The target was the uncharacterized lipoprotein YybP from Bacillus subtilis.

Target sequence: CGMLDQVNDGLNYTSEAAGYVEKVKTFAEEAPELAEKAVNDTEAKEKLEAQLESIQKAAADFNELTPPDAAAEIHRTIQEHNETLQKSAEDVLKQAEEGKVSLKELEQSDLVQNAKQITDVMGQIEKLGE

Starting antibody Fv, with each chain numbered sequentially: VH: EVQLVQSGAEVKKPGASVKVSCKASGYNFIIHKIHWVRQAPGQGLEWIGYIYPLDGGTTYRRKFQGRVTMTADTSTSTVYMELSSLRSEDTAVYYCAREGIGESYYDSLDYWGQGTLVTVSS VL: DVQVTQSPSSLSASVGDRVTITCRSSQSVRDYFGYNLLSWYLHKPGKAPQLLIYEASNRASGVPDRFSGSGSGTDFTLTISSLQPEDFATYYCQQSRSTPWTFGQGTKVEIK

Co-folded model of the target and the binder:
């Protein structure tokens, strides 16, 4: 994590979870177009690969958070989706590195759909602050 | 209840800057993006951009890039929009609005401030 | 940029009338998941805009059921099934599929 955030300022679980979900949302919005372009565009392929790597790392970092009791169910739900997300991202990343990624491959991997499911819990995260 | 309360009307001369505040209450401030939209007299609504209080990230409509700055103060749950190098065509009511959350990817403006009239005249 | 165009620009109607307003976008506003990212707002002079419809057809909380939205892709309709005196306002559609977010030019509804 960046030391620009003061360690003792108390970033709480809600902030960390919302930040993760926003990253997943951005990925889900951008990845299909990148995958479509990646067939013929090396820059799009490289951006997609970077996003896949970033989302795998973000998921792993989220899994290491310790939720408060009130957030335990939400945390577990996201962890379950993260397992599928990380596996699917690894598979798609391998295919992208081999020059085989396409929108069809992305759709078949369920990667974007699983990311969508993670973003859908954002309303529940909002309610934790209530 | 969700409320967005904006600062009062401003009268400015061309070339000046204006900074409008938008104080949020009744919800988790940091996880909702705040958009700014304006309406010039006799005109429709025009999107300016947004700020995400969680990380301070901003996106501005190209025509405002370089003249607009949005900031958020999480300790007071307040967003600011500063518009510089004002021109007469910047005369408008400026609104802040909260982006909704849920299965729709935060894609609508569900609560709006009361508006701030900015008048730019010689 | 995605442009959205409303029709008509203004209309006059009586209390009880069925009113329809159309919105057309220059590009599809449907996202990868099939959601139509188009919203409708009501705006009265001196008041803040009010969200009526999101995702083309979902009524926002507290919005009367006489308001409904329909359409997909590039063509959308807001319907007021029985116009009430408080429905005098200007109505805007707005796409949120891509930045910049864009609004239609507005439709002014006047009560006869």
């Amino acid at each position: 994590c960046g030391m620009l955030d003061q360690v003792n300022d108390g970033l709480n679980y809600t902030s960390e979870a919302a930040g993760y979900v926003e990253k997943v949302k951005t990925f889900a919005e951008e990845a299909p177009e990148l995958a479509e372009k990646a067939v013929n565009d090396t820059e799009a392929k490289e951006k997609l690969e970077a996003q896949l790597e970033s989302i795998q790392k973000a998921a792993a970092d989220f899994n290491e958070l310790t939720p408060p009791d009130a957030a335990a169910e939400i945390h577990r739900t996201i962890q379950e989706h993260n397992e599928t997300l990380q596996k699917s991202a690894e598979d798609v990343l391998k295919q992208a590195e081999e020059g085989k990624v396409s929108l069809k491959e992305l759709e078949q991997s369920d990667l974007v759909q699983n990311a969508k499911q993670i973003t859908d819990v954002m309303g529940q995260i909002e309610k934790l602050g209530e | 209840e969700v409320q967005l309360v904006q600062s009062g009307a401003e009268v400015k001369k061309p070339g000046a800057s204006v900074k409008v505040s938008c104080k949020a209450s009744g919800y988790n401030f940091i996880i909702h993006k705040i958009h700014w939209v304006r309406q010039a007299p006799g005109q429709g609504l025009e999107w300016i951009g947004y700020i995400y209080p969680l990380d301070g990230g901003t996106t501005y409509r190209r025509k405002f890039q370089g003249r607009v700055t949005m900031t958020a103060d999480t300790s007071t749950s307040t967003v600011y929009m500063e518009l510089s190098s004002l021109r007469s065509e910047d005369t408008a009511v400026y609104y802040c609005a909260r982006e909704g959350i849920g299965e729709s990817y935060y894609d609508s403006l569900d609560y709006w401030g009361q508006g701030t009239l900015v008048t730019v005249s010689s | 940029d995605v442009q959205v165009t409303q029709s008509p620009s203004s209309l006059s109607a009586s209390v009880g009338d069925r009113v329809t307003i159309t919105c057309r976008s220059s590009q599809s506003v449907r996202d990868y998941f099939g959601y139509n990212l188009l919203s409708w707002y009501l705006h009265k002079p001196g008041k803040a805009p009010q969200l009526l419809i999101y995702e083309a057809s979902n009524r926002a909380s507290g919005v009367p059921d006489r308001f409904s939205g329909s359409g997909s892709g590039t063509d959308f309709t807001l319907t007021i099934s029985s116009l009430q005196p408080e429905d005098f306002a200007t109505y805007y559609c707005q796409q949120s599929r891509s930045t910049p977010w864009t609004f239609g030019q507005g439709t002014k509804v006047e009560i006869k």

All structures and binding outcomes were predicted by computer, and none was measured.

## Mutant 1

The binder's heavy chain (H:, with L: for the light chain and no prefix for the target) received H:I30N and H:I101T. The isoleucines had rested against Ser15 and Met122, respectively. The mutant ranked worse than the starting design, which remained the parent. H:Asn30 only grazed Ser15, while H:Thr101 kept Met122 and hydrogen-bonded to Glu126. Lost nonpolar surface at either site may have outweighed that bond.

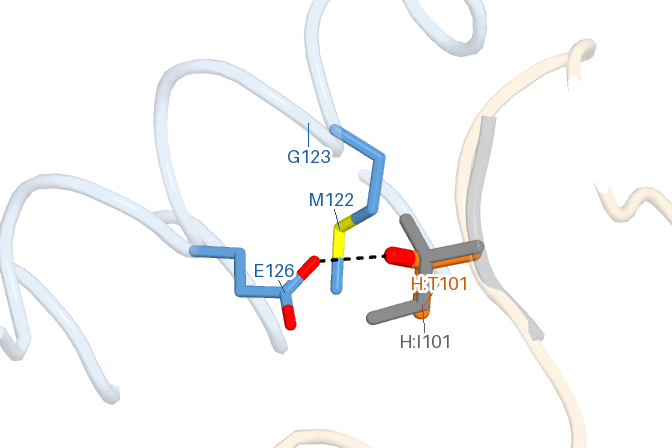
H:I101T beside Met122, Gly123 and Glu126, with the old side chain gray, the new one orange and target residues blue. In every panel, a dashed line is a polar contact in that particular model; the description keeps to bonds found in a majority of the models.

## Mutant 2

This mutant combined H:H32R, H:Y105P and L:Y32W. H:His32 had hydrogen-bonded to Glu126, H:Tyr105 had touched Lys116, and L:Tyr32 had lain against Pro32, Leu103 and Val112 while hydrogen-bonding to Glu107. The combination ranked better and became the parent. H:Arg32 formed a salt bridge with Glu126, and H:Pro105 made no lasting contact. L:Trp32 covered Phe27, Ala28, Pro32, Leu106, Leu111 and Val112. Burying this hydrophobic patch plausibly helped, although the changes were not separated here.

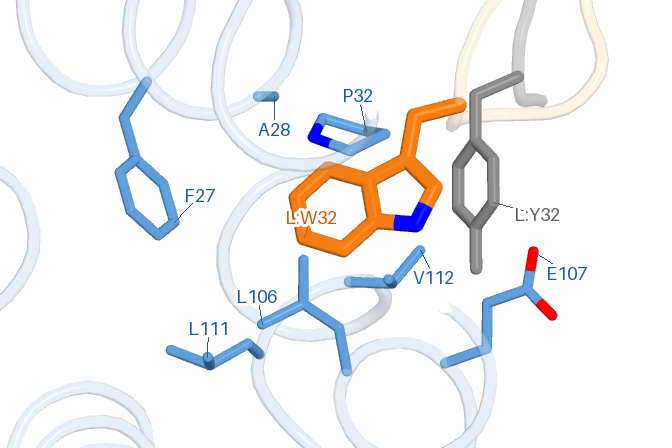
L:Y32W among Phe27, Ala28, Pro32, Leu106, Leu111 and Val112.

## Mutant 3

H:I101Y and H:G102L enlarged adjacent CDR-H3 residues. The isoleucine had contacted Met122, and the glycine had skimmed Met122 and Gly123. Together the changes were predicted to be harmful and were dropped. H:Tyr101 still met Met122, while H:Leu102 scarcely reached Gly123 and Glu126. The bulk added little direct packing and may have displaced the loop.

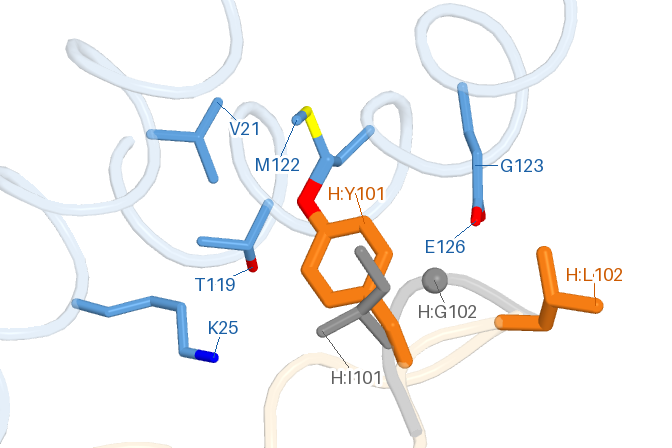
H:I101Y and H:G102L near Met122, Gly123 and Glu126.

## Mutant 4

H:N28K was paired with H:D107W. H:Asn28 had brushed Thr14, Glu126 and Gly129, and H:Asp107 had formed a salt bridge with Lys25 close to the like-charged Glu29. The pair was predicted to be helpful and was carried forward. H:Lys28 hydrogen-bonded to the backbone of Glu126 and Leu128. H:Trp107 lay against Lys25 and hydrogen-bonded to Glu29, so relief of charge repulsion may have contributed.

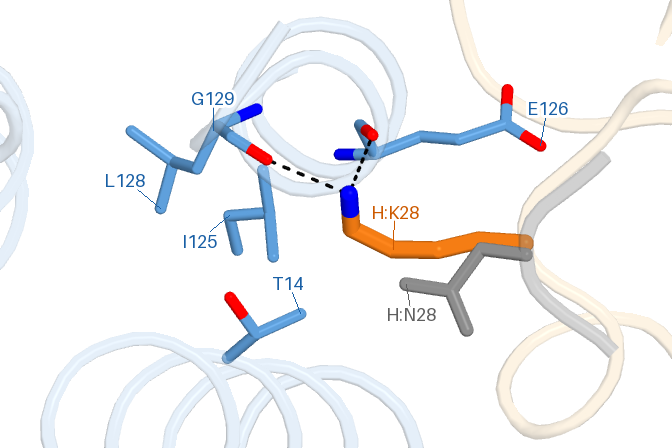
H:N28K near Thr14, Glu126, Leu128 and Gly129.

## Mutant 5

H:I30W replaced a CDR-H1 isoleucine that now hardly reached Ser15. The mutant ranked about level with the parent, which was retained. The tryptophan spread over Thr14, Ser15 and Ala18, but H:Tyr106 lost its hydrogen bond to the Asp120 backbone and L:Phe33 left Val112. Gains and losses may have cancelled.

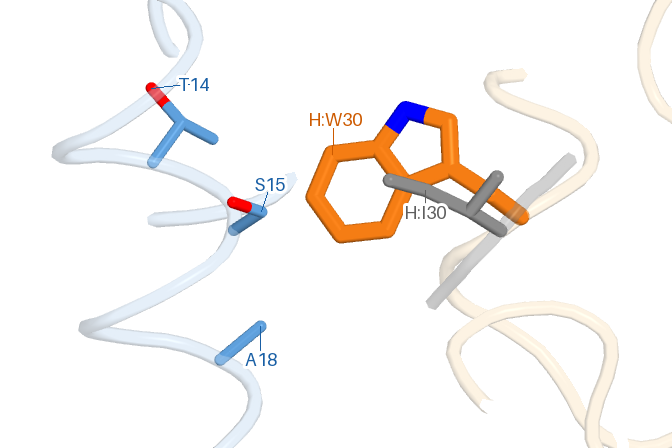
H:I30W beside Thr14, Ser15 and Ala18.

## Mutant 6

H:I30S put a small polar residue at the same site, on the fringe of Ser15. It ranked worse and was discarded. Serine made similarly faint contact, but H:Lys28 lost its backbone hydrogen bonds to the target. A large hydrophobic residue here, whether isoleucine or tryptophan, may support the loop's shape.

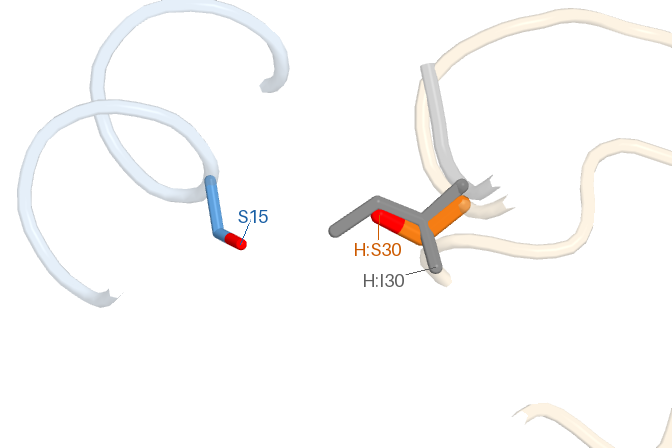
H:I30S beside Ser15.

## Mutant 7

H:K28N and H:Y52K replaced the lysine bonded to the Glu126 and Leu128 backbone and a CDR-H2 tyrosine resting on Glu22. The pair was predicted to be harmful and was not kept. H:Asn28 bonded to Glu126 through its own backbone, and H:Lys52 touched Glu22 without forming a salt bridge. A flexible lysine may have substituted poorly for the ring, though this mutant alone could not show that.

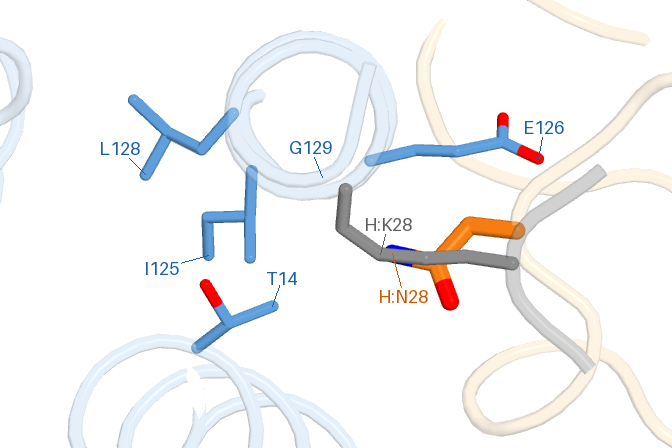
H:K28N near Thr14, Glu126, Leu128 and Gly129.

## Mutant 8

L:W32Y restored tyrosine in CDR-L1, where tryptophan had covered Phe27, Ala28, Pro32, Leu106, Glu107, Leu111 and Val112. The reversion ranked worse, so tryptophan stayed. Tyrosine reached only Pro32 and Leu103, suggesting that its hydroxyl-bearing ring suited this largely nonpolar patch less well.

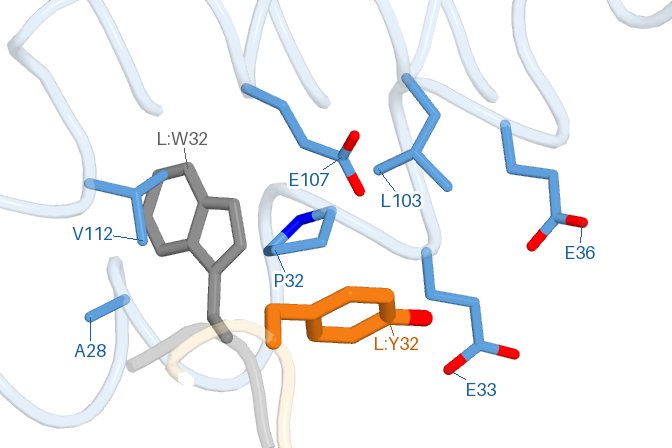
L:W32Y near Ala28, Pro32, Leu103, Glu107 and Val112.

## Mutant 9

H:Y106R accompanied H:W107D and L:W32Y. H:Tyr106 had hydrogen-bonded to the backbone of Thr119 and Asp120, H:Trp107 had engaged Lys25 and Glu29, and L:Trp32 had occupied the hydrophobic patch. This mutant ranked far worse and was rejected. Salt bridges formed from H:Arg106 to Asp120 and from H:Asp107 to Lys25. They apparently could not offset renewed repulsion from Glu29 and the packing that L:Tyr32 gave up at Phe27, Ala28 and Leu111.

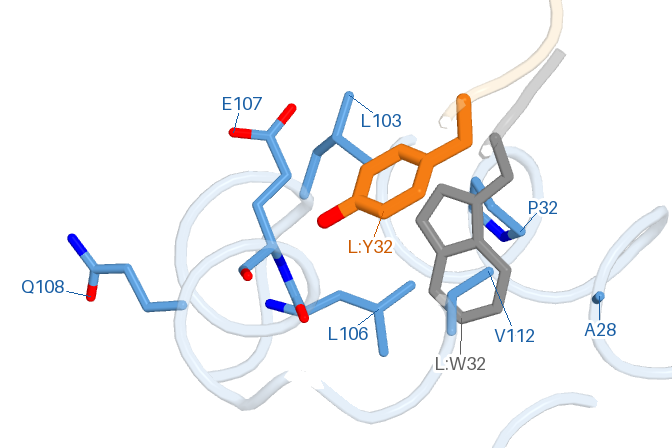
L:W32Y among Pro32, Leu103, Leu106, Glu107 and Val112.

## Mutant 10

L:W32I exchanged the large ring on the hydrophobic patch for a branched aliphatic side chain. Ranking slightly better, the mutant became the parent. Isoleucine retained Ala28, Pro32, Leu106, Glu107 and Val112 but no longer reached Phe27 or Leu111. A close nonpolar fit seemed to matter more than size.

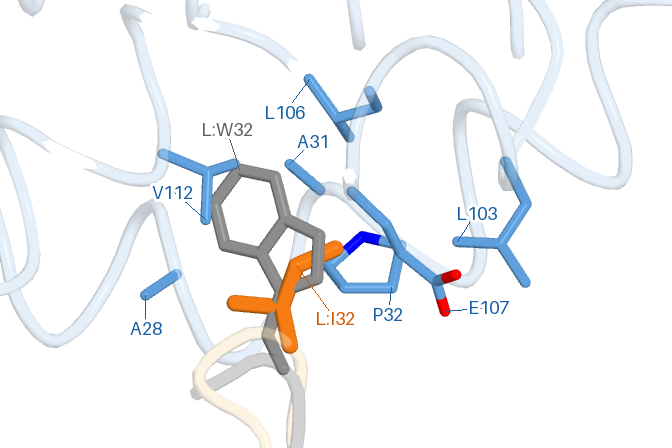
L:W32I among Ala28, Pro32, Leu106, Glu107 and Val112.

## Mutant 11

H:I101F introduced a ring where isoleucine had contacted Met122 and Glu126. The change was predicted to be harmful and was dropped. Phenylalanine kept those partners and added Ala18 and Val21, but hydrogen bonds from H:Lys28 to Leu128 and from L:Tyr35 to Lys116 disappeared. As with tyrosine earlier, the ring may have shifted the surrounding interface.

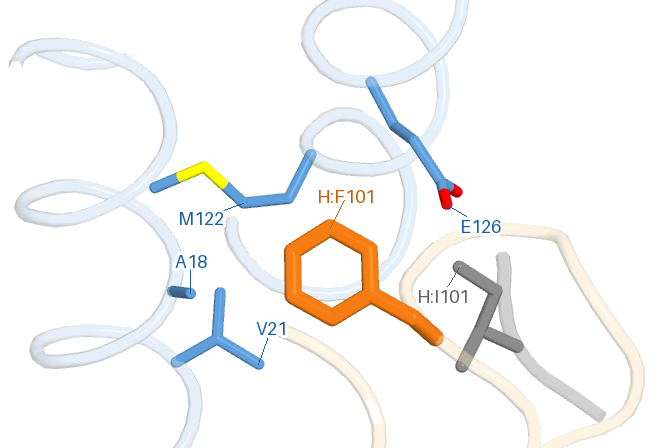
H:I101F near Ala18, Val21, Met122 and Glu126.

## Mutant 12

H:R32K, H:W107D and L:I32F were made together. The arginine had paired with Glu126, the tryptophan had lain across Lys25 and Glu29, and the isoleucine had filled the hydrophobic patch. The result ranked far worse, and the parent stood. H:Lys32 preserved the salt bridge, H:Asp107 paired with Lys25 beside Glu29, and L:Phe32 traded Ala28 and Leu106 for Leu103. Repulsion and a poorer fit probably contributed, in unknown proportions.

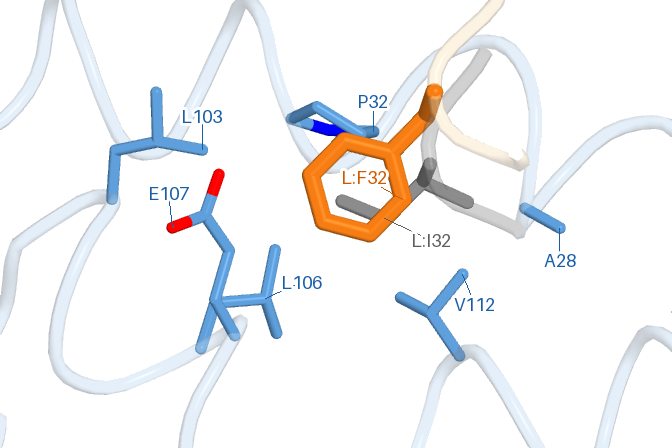
L:I32F among Ala28, Pro32, Leu103, Leu106, Glu107 and Val112.

## Mutant 13

H:W107Q placed a neutral amide where tryptophan had spanned Lys25 and Glu29. It was predicted to be harmless but offered no gain and was not adopted. Glutamine lay along Lys25 and hydrogen-bonded to it, suggesting that this site did not require an aromatic ring.

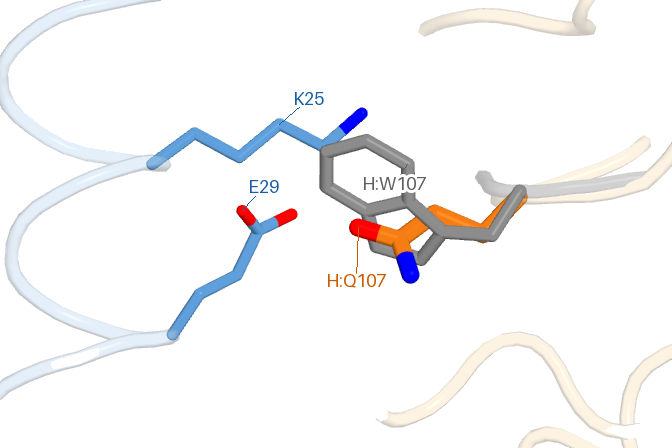
H:W107Q beside Lys25 and Glu29.

## Mutant 14

H:K28N and H:R32D altered the charge of CDR-H1. The lysine had contacted Glu126 and the Leu128 backbone, and the arginine had formed a salt bridge with Glu126. The ranking was essentially unchanged, and the parent was kept. H:Asn28 only grazed Thr14, while H:Asp32 sat near the like-charged Glu126. Either the bridge mattered little or a new bond from the H:Ile101 backbone to Glu126 may have compensated.

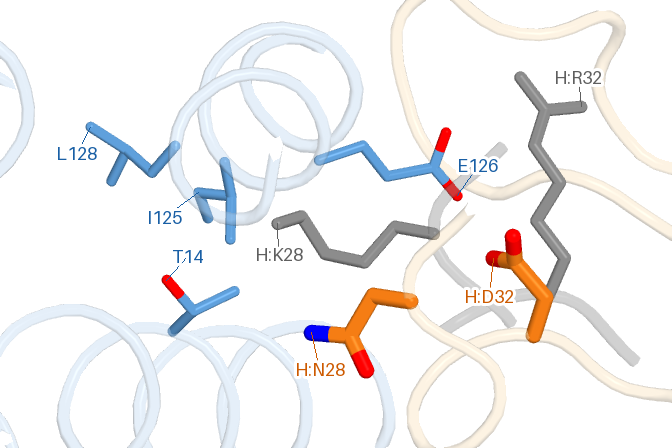
H:K28N and H:R32D near Thr14, Ile125, Glu126 and Leu128.

## Mutant 15

H:K28N alone removed the lysine that touched Glu126 and bonded to the Leu128 backbone. This mutant ranked about the same as the parent and did not replace it. Asparagine still rested on Glu126, and the backbone bond appeared dispensable. Although the parents differed, this pointed to H:D107W as the likelier source of the gain in mutant 4, and to H:Y52K for the loss in mutant 7.

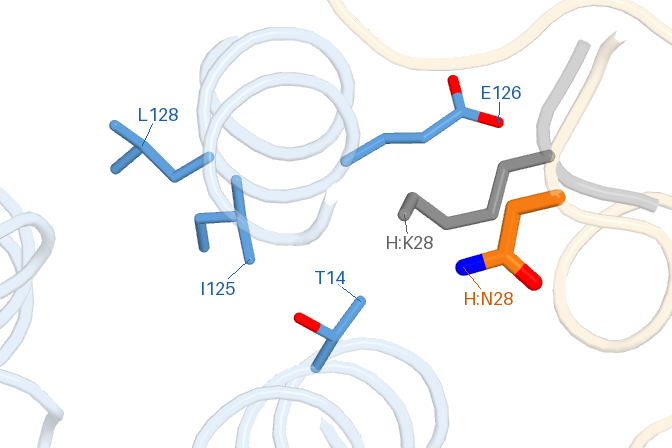
H:K28N beside Thr14, Ile125, Glu126 and Leu128.

## Mutant 16

H:K28I swapped the same lysine, next to Glu126 and Leu128, for a nonpolar residue. The predicted effect was neutral, and lysine was retained. Isoleucine settled against Gly129 and Glu130 instead, suggesting that the end of the target chain could accommodate varied side chains.

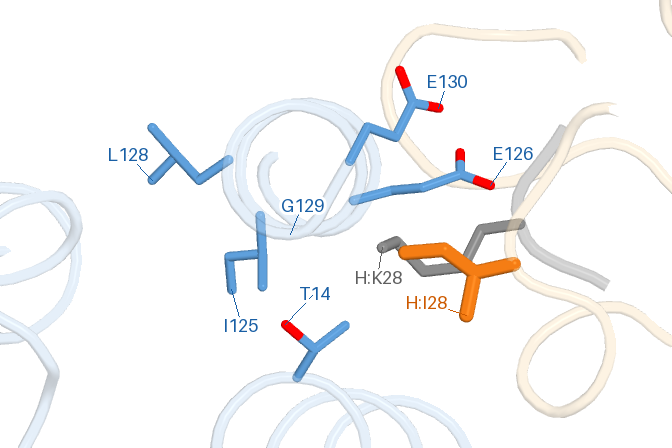
H:K28I near Glu126, Leu128, Gly129 and Glu130.

## Mutant 17

H:W107E put an acid in place of the tryptophan lying over Lys25 and Glu29. It ranked slightly worse and was set aside. Glutamate packed along Lys25 and formed a salt bridge with it, but also approached Glu29. Because the similarly sized glutamine was tolerated, negative charge was the likely cost.

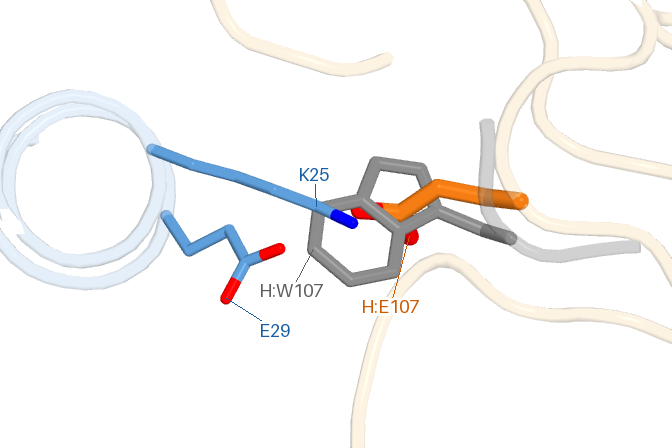
H:W107E beside Lys25 and Glu29.

## Final design and predicted preferences

Mutant 10 was the best overall, carrying H:N28K, H:H32R, H:Y105P, H:D107W and L:Y32I. It ranked far better than the starting design, and its interface was predicted with confidence.

Final sequence: VH: EVQLVQSGAEVKKPGASVKVSCKASGYKFIIRKIHWVRQAPGQGLEWIGYIYPLDGGTTYRRKFQGRVTMTADTSTSTVYMELSSLRSEDTAVYYCAREGIGESPYWSLDYWGQGTLVTVSS VL: DVQVTQSPSSLSASVGDRVTITCRSSQSVRDIFGYNLLSWYLHKPGKAPQLLIYEASNRASGVPDRFSGSGSGTDFTLTISSLQPEDFATYYCQQSRSTPWTFGQGTKVEIK

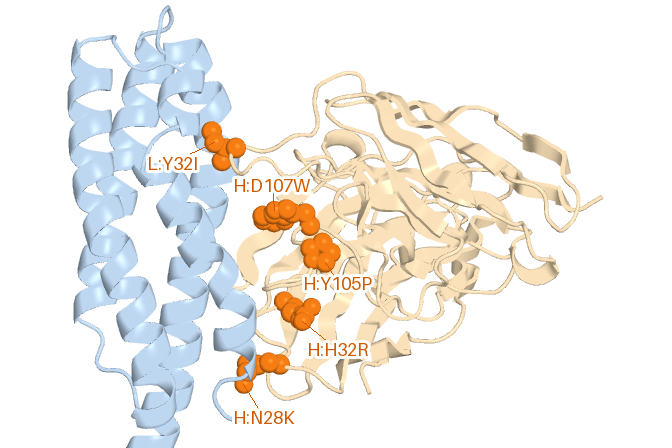
The final complex, with the target pale blue, the binder pale orange and side chains that differ from the start as orange spheres.

The predictions favored a well-fitting hydrophobic residue at L:32, against Ala28, Pro32, Leu106 and Val112, with isoleucine slightly ahead of tryptophan and tyrosine behind. At H:107, facing Lys25 and Glu29, they favored an uncharged residue such as tryptophan or glutamine. Isoleucine was preferred at H:101 against Met122, a large hydrophobic residue at H:30 and, less directly, tyrosine at H:52 against Glu22. Positive charge at H:28 and H:32 appeared optional.

The modelled interface also rested on H:Ile31 and H:Leu54 near Ala18, the salt bridge from H:Lys33 to Glu22, H:Tyr106 at Thr119 and Asp120, and L:Phe33 and L:Tyr35 around Lys116, although none was varied alone. The predictions argued against acids at H:107, aromatic rings at H:101, small polar residues at H:30, and giving up good packing to gain a salt bridge.